Side-chain replacements in a minibinder against a Roadblock/LAMTOR2 domain

The starting design was a 90-residue minibinder modelled with its first strand paired along a strand of the target, a Roadblock/LAMTOR2 domain-containing protein from Saprolegniaceae. All structures and changes in binding described here were computed, and none was measured.

Target sequence: MDIVGRCFCCATRRRTERRRRLLVATLDRVADVYPGTSYLCLLDDAGEIIAQTTGHGHAASMNPDELATVITTLRRSVALFASTLNHNETQAVHIKGENHIFSCYGLETHVLAFYSVMASVDVEAFDCSRADKRLDDVCRELQRIATTTAI

Starting binder sequence: MSRKRKPKLEIYIEFRIGEEEDWEALKRDLAEIVRELEKEFKEKGEEGIEVKVIEKEDRIIIELKLLNIDITEEEAIKAAREAFERYARR

In silico complex, binder last:
Amino acid sequence: MDIVGRCFCCATRRRTERRRRLLVATLDRVADVYPGTSYLCLLDDAGEIIAQTTGHGHAASMNPDELATVITTLRRSVALFASTLNHNETQAVHIKGENHIFSCYGLETHVLAFYSVMASVDVEAFDCSRADKRLDDVCRELQRIATTTAI
Amino acid sequence: MSRKRKPKLEIYIEFRIGEEEDWEALKRDLAEIVRELEKEFKEKGEEGIEVKVIEKEDRIIIELKLLNIDITEEEAIKAAREAFERYARR
């Protein structure tokens, strides 16, 4: 009994660690779509960060707590509004400031959030709608990895 | 003395639309939330707000452009949040 129980715990731990590494690798692909990305995270429904990474952009100007608090609260309010209309598809929020873009994507059961600093690119001219179509594959993969059973 | 700023703050809110969803019903409700957003920002002194509804193949986007605001990004985000929450409670 104890030996079998310990073996199951070890297998579960290895699968959780592998899942986390796959999520980080997939998060890194966001930087291919949004240049200057300096921080990325995937959150669960409770708002807990289950994977995170830093991108290739300028030094991160925002810590995970600020990113999670600022953008996810707006997305949640949009999702609440959408649920009163029986709208079951996901929502996304982009906030374009002078030199940066805050983004938050609702996945089926998780949330992708990231921060991009675009020092050499005109943020005003950046087409988030076109970028988002390129991001759809990444978001689908994140959702798949996050919800795939260890089996 | 501060001059009038030309802040370039834009908020995009995207709603993914399934093939079988009623786009017209969603558009009517979005038109109402657009009016709430305009009202909320006007009360905060933003006269340069531009709100558009943009239809794409698989999504509808609310685009807010805040050209002449004296409020912070956090305050703008909070105002948008409150508009959606107020409408959701109606």

Binder Glu10, Tyr12 and Glu14 formed backbone hydrogen bonds with target Lys96, His94 and Ala92, respectively. The binder's two helices covered a largely hydrophobic target surface running from Val70 to Leu85, and binder Glu21 reached from a loop to target His87. Each round made replacements in the best binder so far, termed the reference, and was judged against it.

1. The replacements p.Arg16Pro, p.Lys56Arg, p.Arg81Asn and p.Ala88Leu were predicted to stabilize the complex. At the end of the first strand, Pro16 gave up a salt bridge to target Asp136 and a backbone hydrogen bond to target Thr90, but still rested on the latter. On the second strand, Arg56 gained a salt bridge to target Asp127 and a hydrogen bond to target Ser129. In the second helix, Asn81 hydrogen-bonded to target Ser77, while Leu88 offered target Leu80 and Phe81 a larger nonpolar surface. These gains may have outweighed the losses, though no single replacement could be credited. This design became the reference.

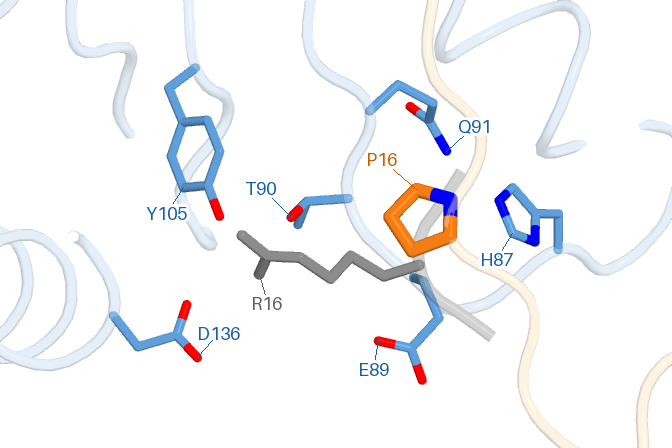
The site of p.Arg16Pro near target His87, Thr90 and Asp136, with the old side chain gray, the new one orange and target residues blue. Dashes in these pictures mark polar contacts in a single prediction; the text counts only contacts that most of the models share.

2. With p.Glu21Arg and p.Tyr87His, the modelled interface deteriorated sharply. Arg21 still lay against target His87 but lacked the glutamate's hydrogen bonds to that residue and to the backbone of target Asn88. In the second helix, the smaller, more polar histidine lost the tyrosine's contact with target Phe81. Either loss could have mattered, and relieving a like-charge pairing with target Glu89 did not compensate.

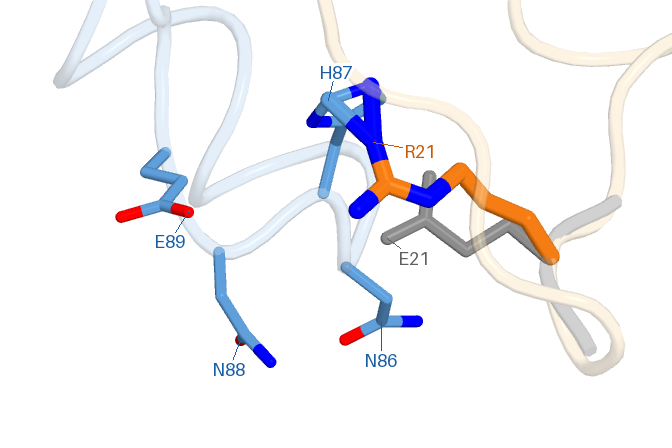
The site of p.Glu21Arg beside target His87, Asn88 and Glu89.

3. The pair p.Tyr12Val and p.Tyr87Leu was strongly disfavored by the calculation. Val12 preserved the strand pairing and touched target His94, but no longer reached target Lys96. Leu87 remained against target Phe81. Both positions had lost a broad aromatic ring, which suggested that maintaining contact with a smaller side chain might be insufficient.

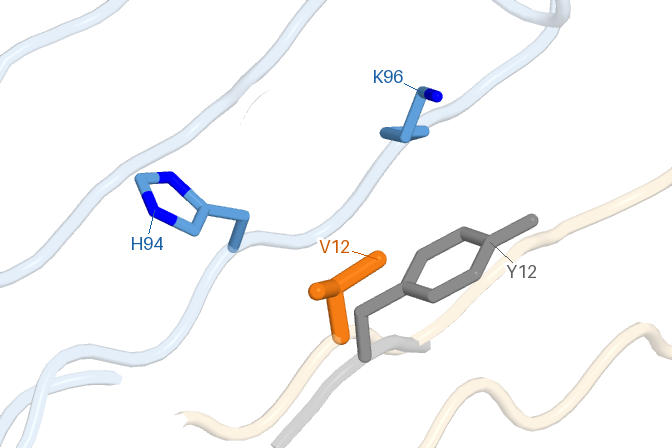
The site of p.Tyr12Val with target His94 and Lys96.

4. Together, p.Pro16Lys, p.Glu21Gln, p.Asp58Tyr and p.Ala80Phe were expected to hurt binding considerably. Lys16 paired with target Glu89 instead of contacting His87 and Thr90, and Gln21 lost the hydrogen bonds to that same target loop. Tyr58, in a binder loop, forfeited a salt bridge to target Lys133. Phe80 made no lasting contact where alanine had touched target Leu74, perhaps because the ring did not fit there.

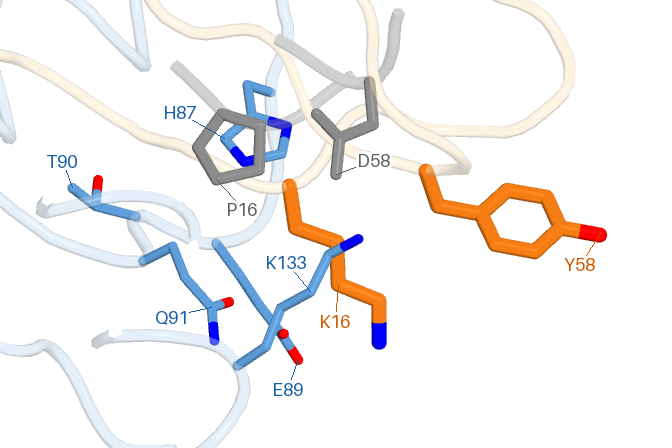
The sites of p.Pro16Lys and p.Asp58Tyr with target His87, Glu89, Thr90 and Lys133.

5. Introducing p.Trp23Lys and p.Ile77Leu was predicted to improve binding. Position 23, in the first helix, had no steady contact with the target before or after. In the second helix, Leu77 retained target Val70 and Ile95 and exchanged Leu74 and Phe102 for Ile71. Leucine may have fitted this hydrophobic patch better, and it generally suits helices better than isoleucine, but an indirect effect of Lys23 remained possible. Both replacements entered the reference.

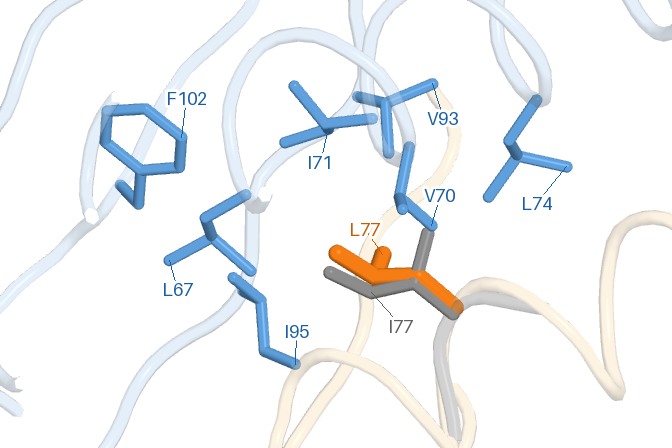
The site of p.Ile77Leu among target Val70, Ile71, Leu74, Ile95 and Phe102.

6. The set p.Tyr12Thr, p.Arg59His, p.Phe84Lys and p.Leu88Trp was predicted to destabilize the complex severely. The binder shifted on the target. Phe84 had covered target Leu74, Ser77, Val78 and Phe81, a mostly nonpolar surface ill suited to a charge, and Lys84 left it altogether. Trp88 moved from target Leu80 and Phe81 to Glu89. Thr12 lost target Lys96, and His59, on the third strand, lost the salt bridge to target Asp132.

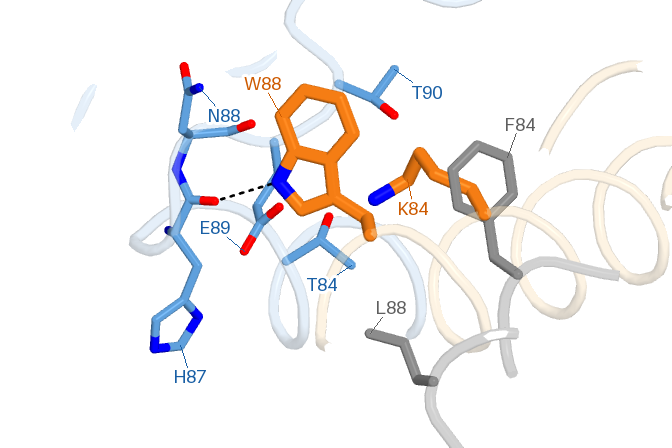
The sites of p.Phe84Lys and p.Leu88Trp near target Thr84, Glu89 and Thr90, with the old binder superimposed on the new pose.

7. After p.Met1Asn, p.Tyr12Phe, p.Glu21Tyr and p.Ile33Val, predicted binding was essentially unchanged. Phe12 lay against target His94 and Lys96 as tyrosine had, suggesting that the ring mattered more than the hydroxyl. Tyr21 stayed on target His87 and traded hydrogen bonds with Asn88 for one to the target backbone at Leu85. Val33, in the first helix, still touched target Phe81, and position 1 remained off the interface. The reference was retained.

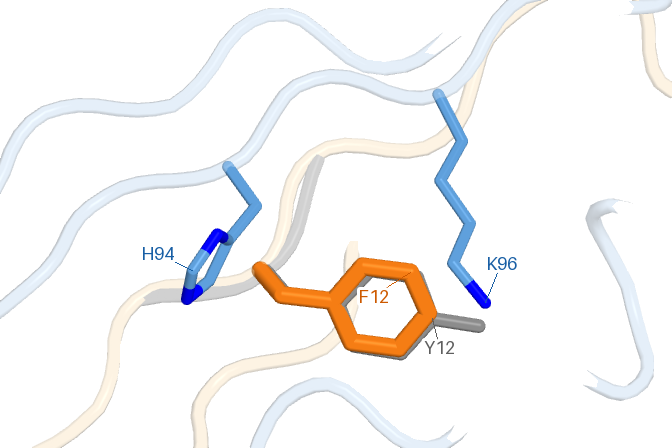
The site of p.Tyr12Phe with target His94 and Lys96.

8. The calculation was similarly indifferent to p.Leu9Ile with p.Glu21Tyr. Ile9, on the first strand, settled against target Ile95, whereas leucine had only grazed target Lys96 and Gly97. Tyr21 again bonded to the backbone of target Leu85, so tyrosine appeared to be a workable substitute for glutamate here. Neither replacement was carried forward.

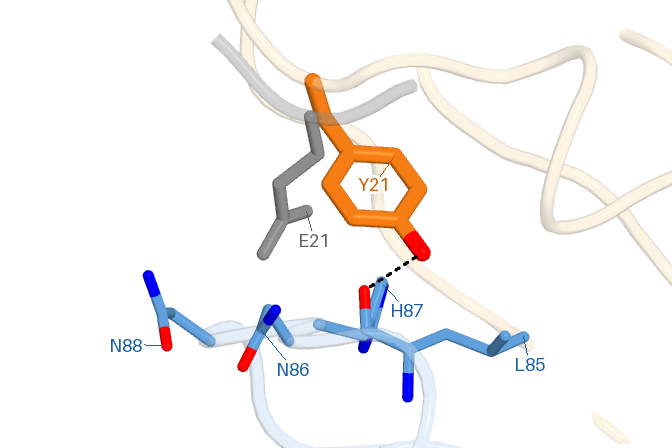
The site of p.Glu21Tyr beside target Leu85, His87 and Asn88.

9. The combination p.Lys39Ala and p.Glu73Asp was predicted to impair binding greatly. Position 39, in the first helix, lay outside the interface. In the second helix, Asp73 kept its charge and its contact with target Ile95, but neither packed against nor hydrogen-bonded to target His100. A side chain shorter by one methylene group was the likelier cause.

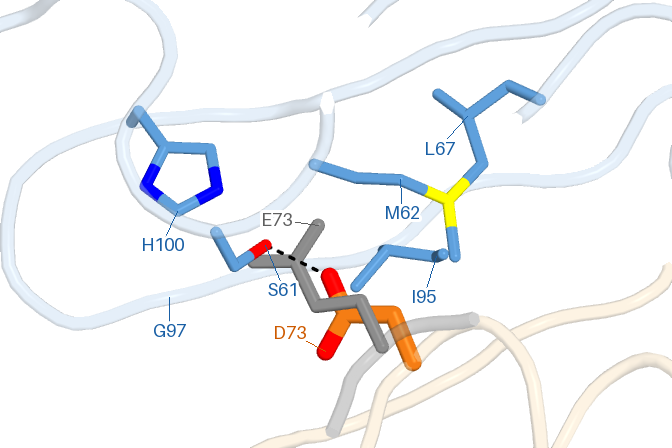
The site of p.Glu73Asp near target Ile95, Gly97 and His100.

10. The modelled interface deteriorated with p.Glu10Gln, p.Glu14Ala, p.Glu21Ala and p.Leu88Ala. Gln10 preserved the contacts with target Lys96. Ala14 kept the strand pairing but lost its hold on target Ser129, Ala21 let go of target His87 and Asn88, and Ala88 withdrew from target Leu80 and Phe81. These three truncations plausibly cost more than was gained by removing a negative charge near target Asp132.

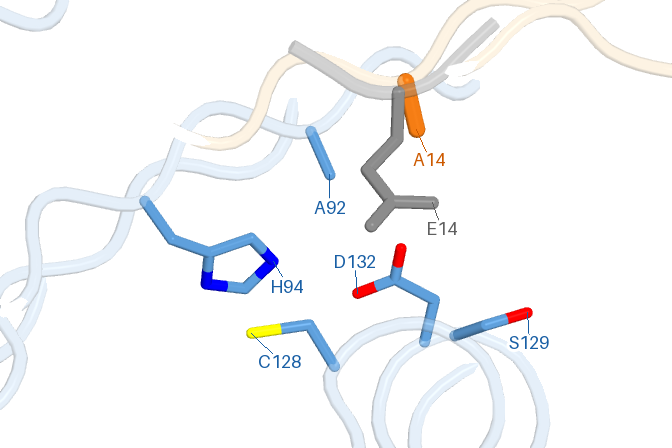
The site of p.Glu14Ala with target Ala92, Ser129 and Asp132.

11. The replacements p.Lys8Ala, p.Glu10Ile, p.Glu14Gly and p.Glu21Ala were heavily disfavored by the calculation. Loop position 8 remained peripheral, and Ile10 added a contact with target Glu124. Gly14 and Ala21, however, lost the hydrogen bonds to target Ser129 and Asn88, respectively. Glycine is also a poor strand former and may have loosened the pairing edge, although its backbone still bonded to target Ala92.

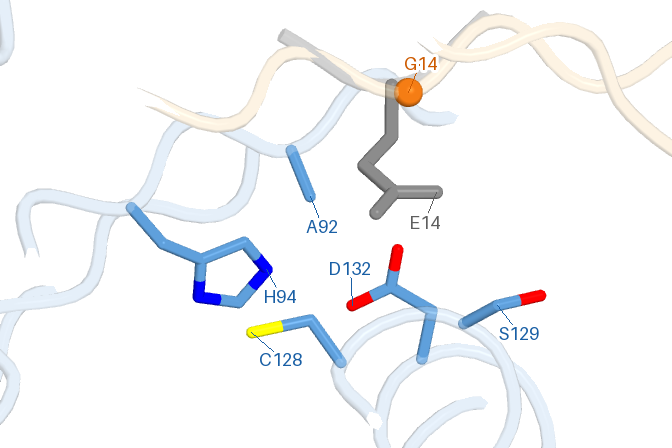
The site of p.Glu14Gly with target Ala92, Ser129 and Asp132.

12. Combining p.Asp22Gly, p.Leu30Tyr, p.Glu74Pro and p.Leu88Phe was expected to hurt binding badly. Gly22 lost a backbone hydrogen bond to target His87, and neighboring binder Glu21 also released that loop. Pro74, a likely helix disruptor, left target Glu66 and Val70, while Phe88 kept target Phe81 but lost Leu80. In the first helix, Tyr30 extended from target Phe81 to Leu85 and hydrogen-bonded to His87, without rescuing the design.

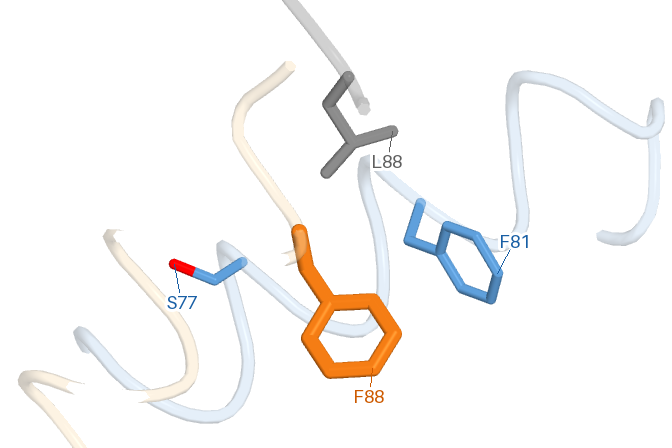
The site of p.Leu88Phe near target Ser77 and Phe81, with the old binder superimposed on the new pose.

13. A large destabilization was predicted for p.Gly18Ser with p.Glu73Asp. Ser18, in a loop, merely brushed target Glu89. Asp73 held the hydrogen bond to target His100 this time but again failed to pack against it. Since both designs containing Asp73 fared poorly, the longer glutamate probably contributed through packing, and the hydrogen bond alone seemed insufficient.

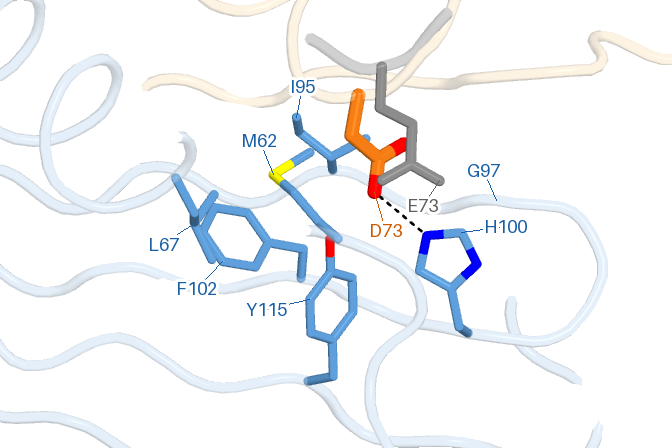
The site of p.Glu73Asp near target Ile95, His100 and Phe102.

14. The group p.Leu9Ile, p.Glu10Leu, p.Phe15Leu and p.Glu21Phe was predicted to impair binding substantially. Ile9, tolerated in round 8, made only glancing contact, and Leu10 retained target Lys96. On the first strand, Phe15 had reached target Val78, Phe81, Ala82 and Gln91, whereas Leu15 met only Leu85. Phe21 stayed on target His87 but lacked the hydroxyl with which tyrosine could form a hydrogen bond. The changes at positions 15 and 21 offered the most plausible explanation.

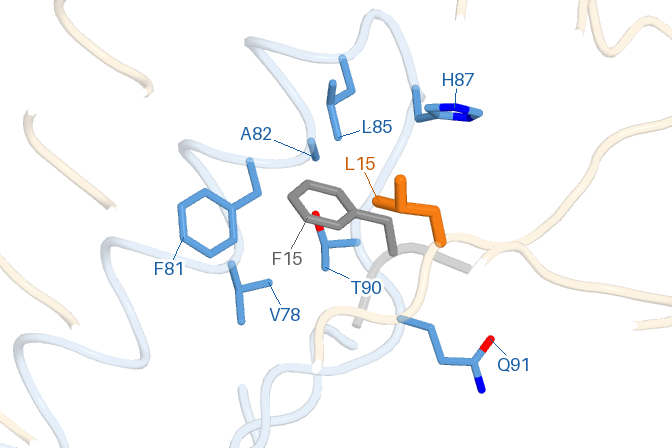
The site of p.Phe15Leu among target Val78, Phe81, Ala82, Leu85 and Gln91.

15. With p.Tyr12Asn, p.Glu14Ile, p.Asp22Thr and p.Ala76Tyr, the modelled interface deteriorated markedly. Asn12 lost target Lys96, as the other small residues at this position had. Ile14 gained contacts with target Gln91 and Ala92 but could not hydrogen-bond to Ser129. Thr22 released target His87, and Tyr76, in the second helix, found no stable partner. The binder shifted, pulling its Ile13 and Phe15 off target Val78, so the new strand contacts may have come at the expense of hydrophobic packing.

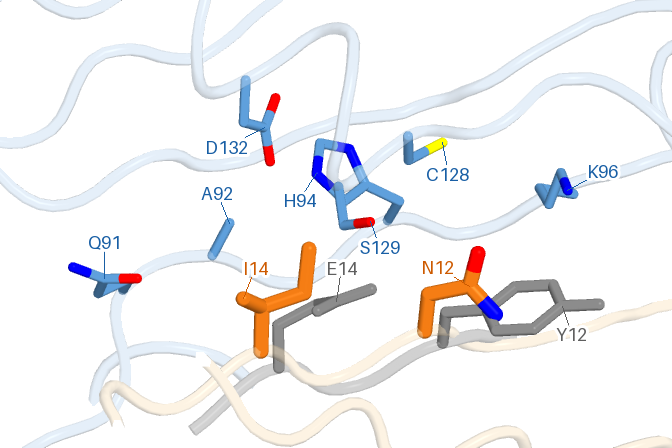
The sites of p.Glu14Ile and p.Tyr12Asn with target Ala92, His94, Lys96 and Ser129, with the old binder superimposed on the new pose.

16. The pair p.Glu57Pro and p.Glu85Gln was expected neither to help nor to hurt appreciably. Loop position 57 stayed clear of the target. In the second helix, Gln85 formed a hydrogen bond to target Ser77, which glutamate had scarcely touched. Such a bond at the rim may offer little over one to water, and the reference stood.

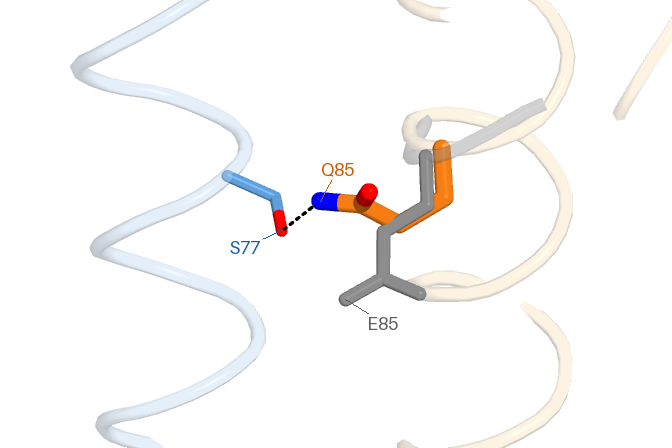
The site of p.Glu85Gln beside target Ser77.

17. The calculation strongly disfavored p.Leu26Ile with p.Phe84Met. In the first helix, Leu26 had rested on target Phe81, Leu85 and His87, but Ile26 only skimmed the last two. Met84 kept target Phe81 and lost Leu74, Ser77 and Val78. Both replacements were hydrophobic, which suggested that this surface required a matching shape as well.

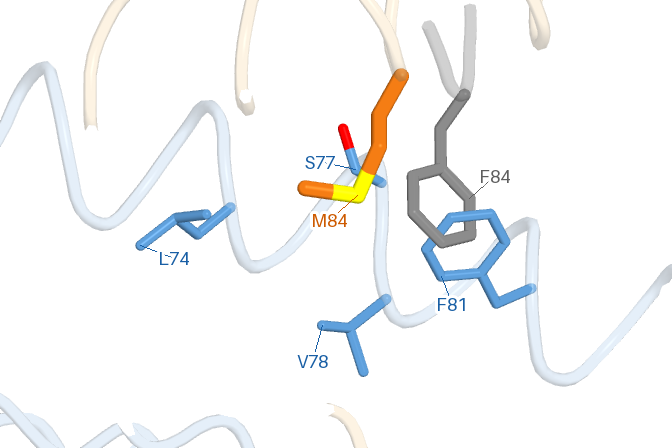
The site of p.Phe84Met with target Leu74, Ser77, Val78 and Phe81.

The best design overall came from round 5 and carried p.Arg16Pro, p.Trp23Lys, p.Lys56Arg, p.Ile77Leu, p.Arg81Asn and p.Ala88Leu. It was predicted to bind better than the starting design, and its interface was modelled with confidence.

Final binder sequence: MSRKRKPKLEIYIEFPIGEEEDKEALKRDLAEIVRELEKEFKEKGEEGIEVKVIEREDRIIIELKLLNIDITEEEALKAANEAFERYLRR

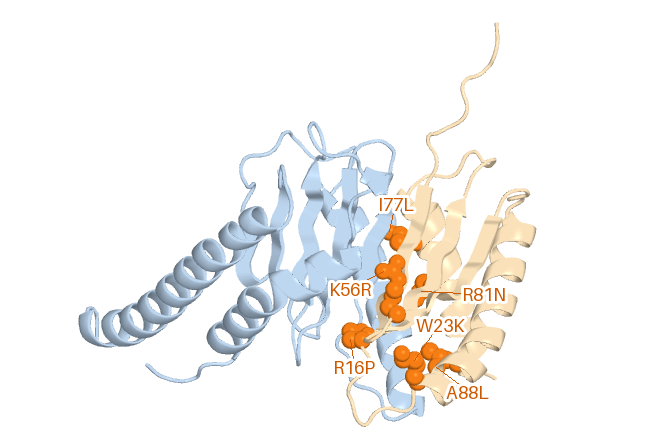
The whole final complex, with the target pale blue, the binder pale orange and side chains that differ from the start as orange spheres.

Because replacements were always made in groups, the preferences at individual positions remained inferences. The predictions favored a binder strand paired with target Ala92, His94 and Lys96, with an aromatic ring at binder position 12 and glutamate at 14 reaching target Ser129. They favored close hydrophobic cover of the target helix around Phe81 by binder Phe15, Leu26, Phe84, Tyr87 and Leu88, with Leu77 against target Val70, Ile71 and Ile95. Around this core, the preferred binder had Glu73 against target His100, glutamate or tyrosine at 21 bonded to the target's His87 loop, and Asp58 and Arg59 opposite target Lys133 and Asp132. The predictions argued against shrinking the aromatic residues, shortening Glu73, placing a charge at binder position 84, or putting glycine in the pairing strand or proline in the second helix.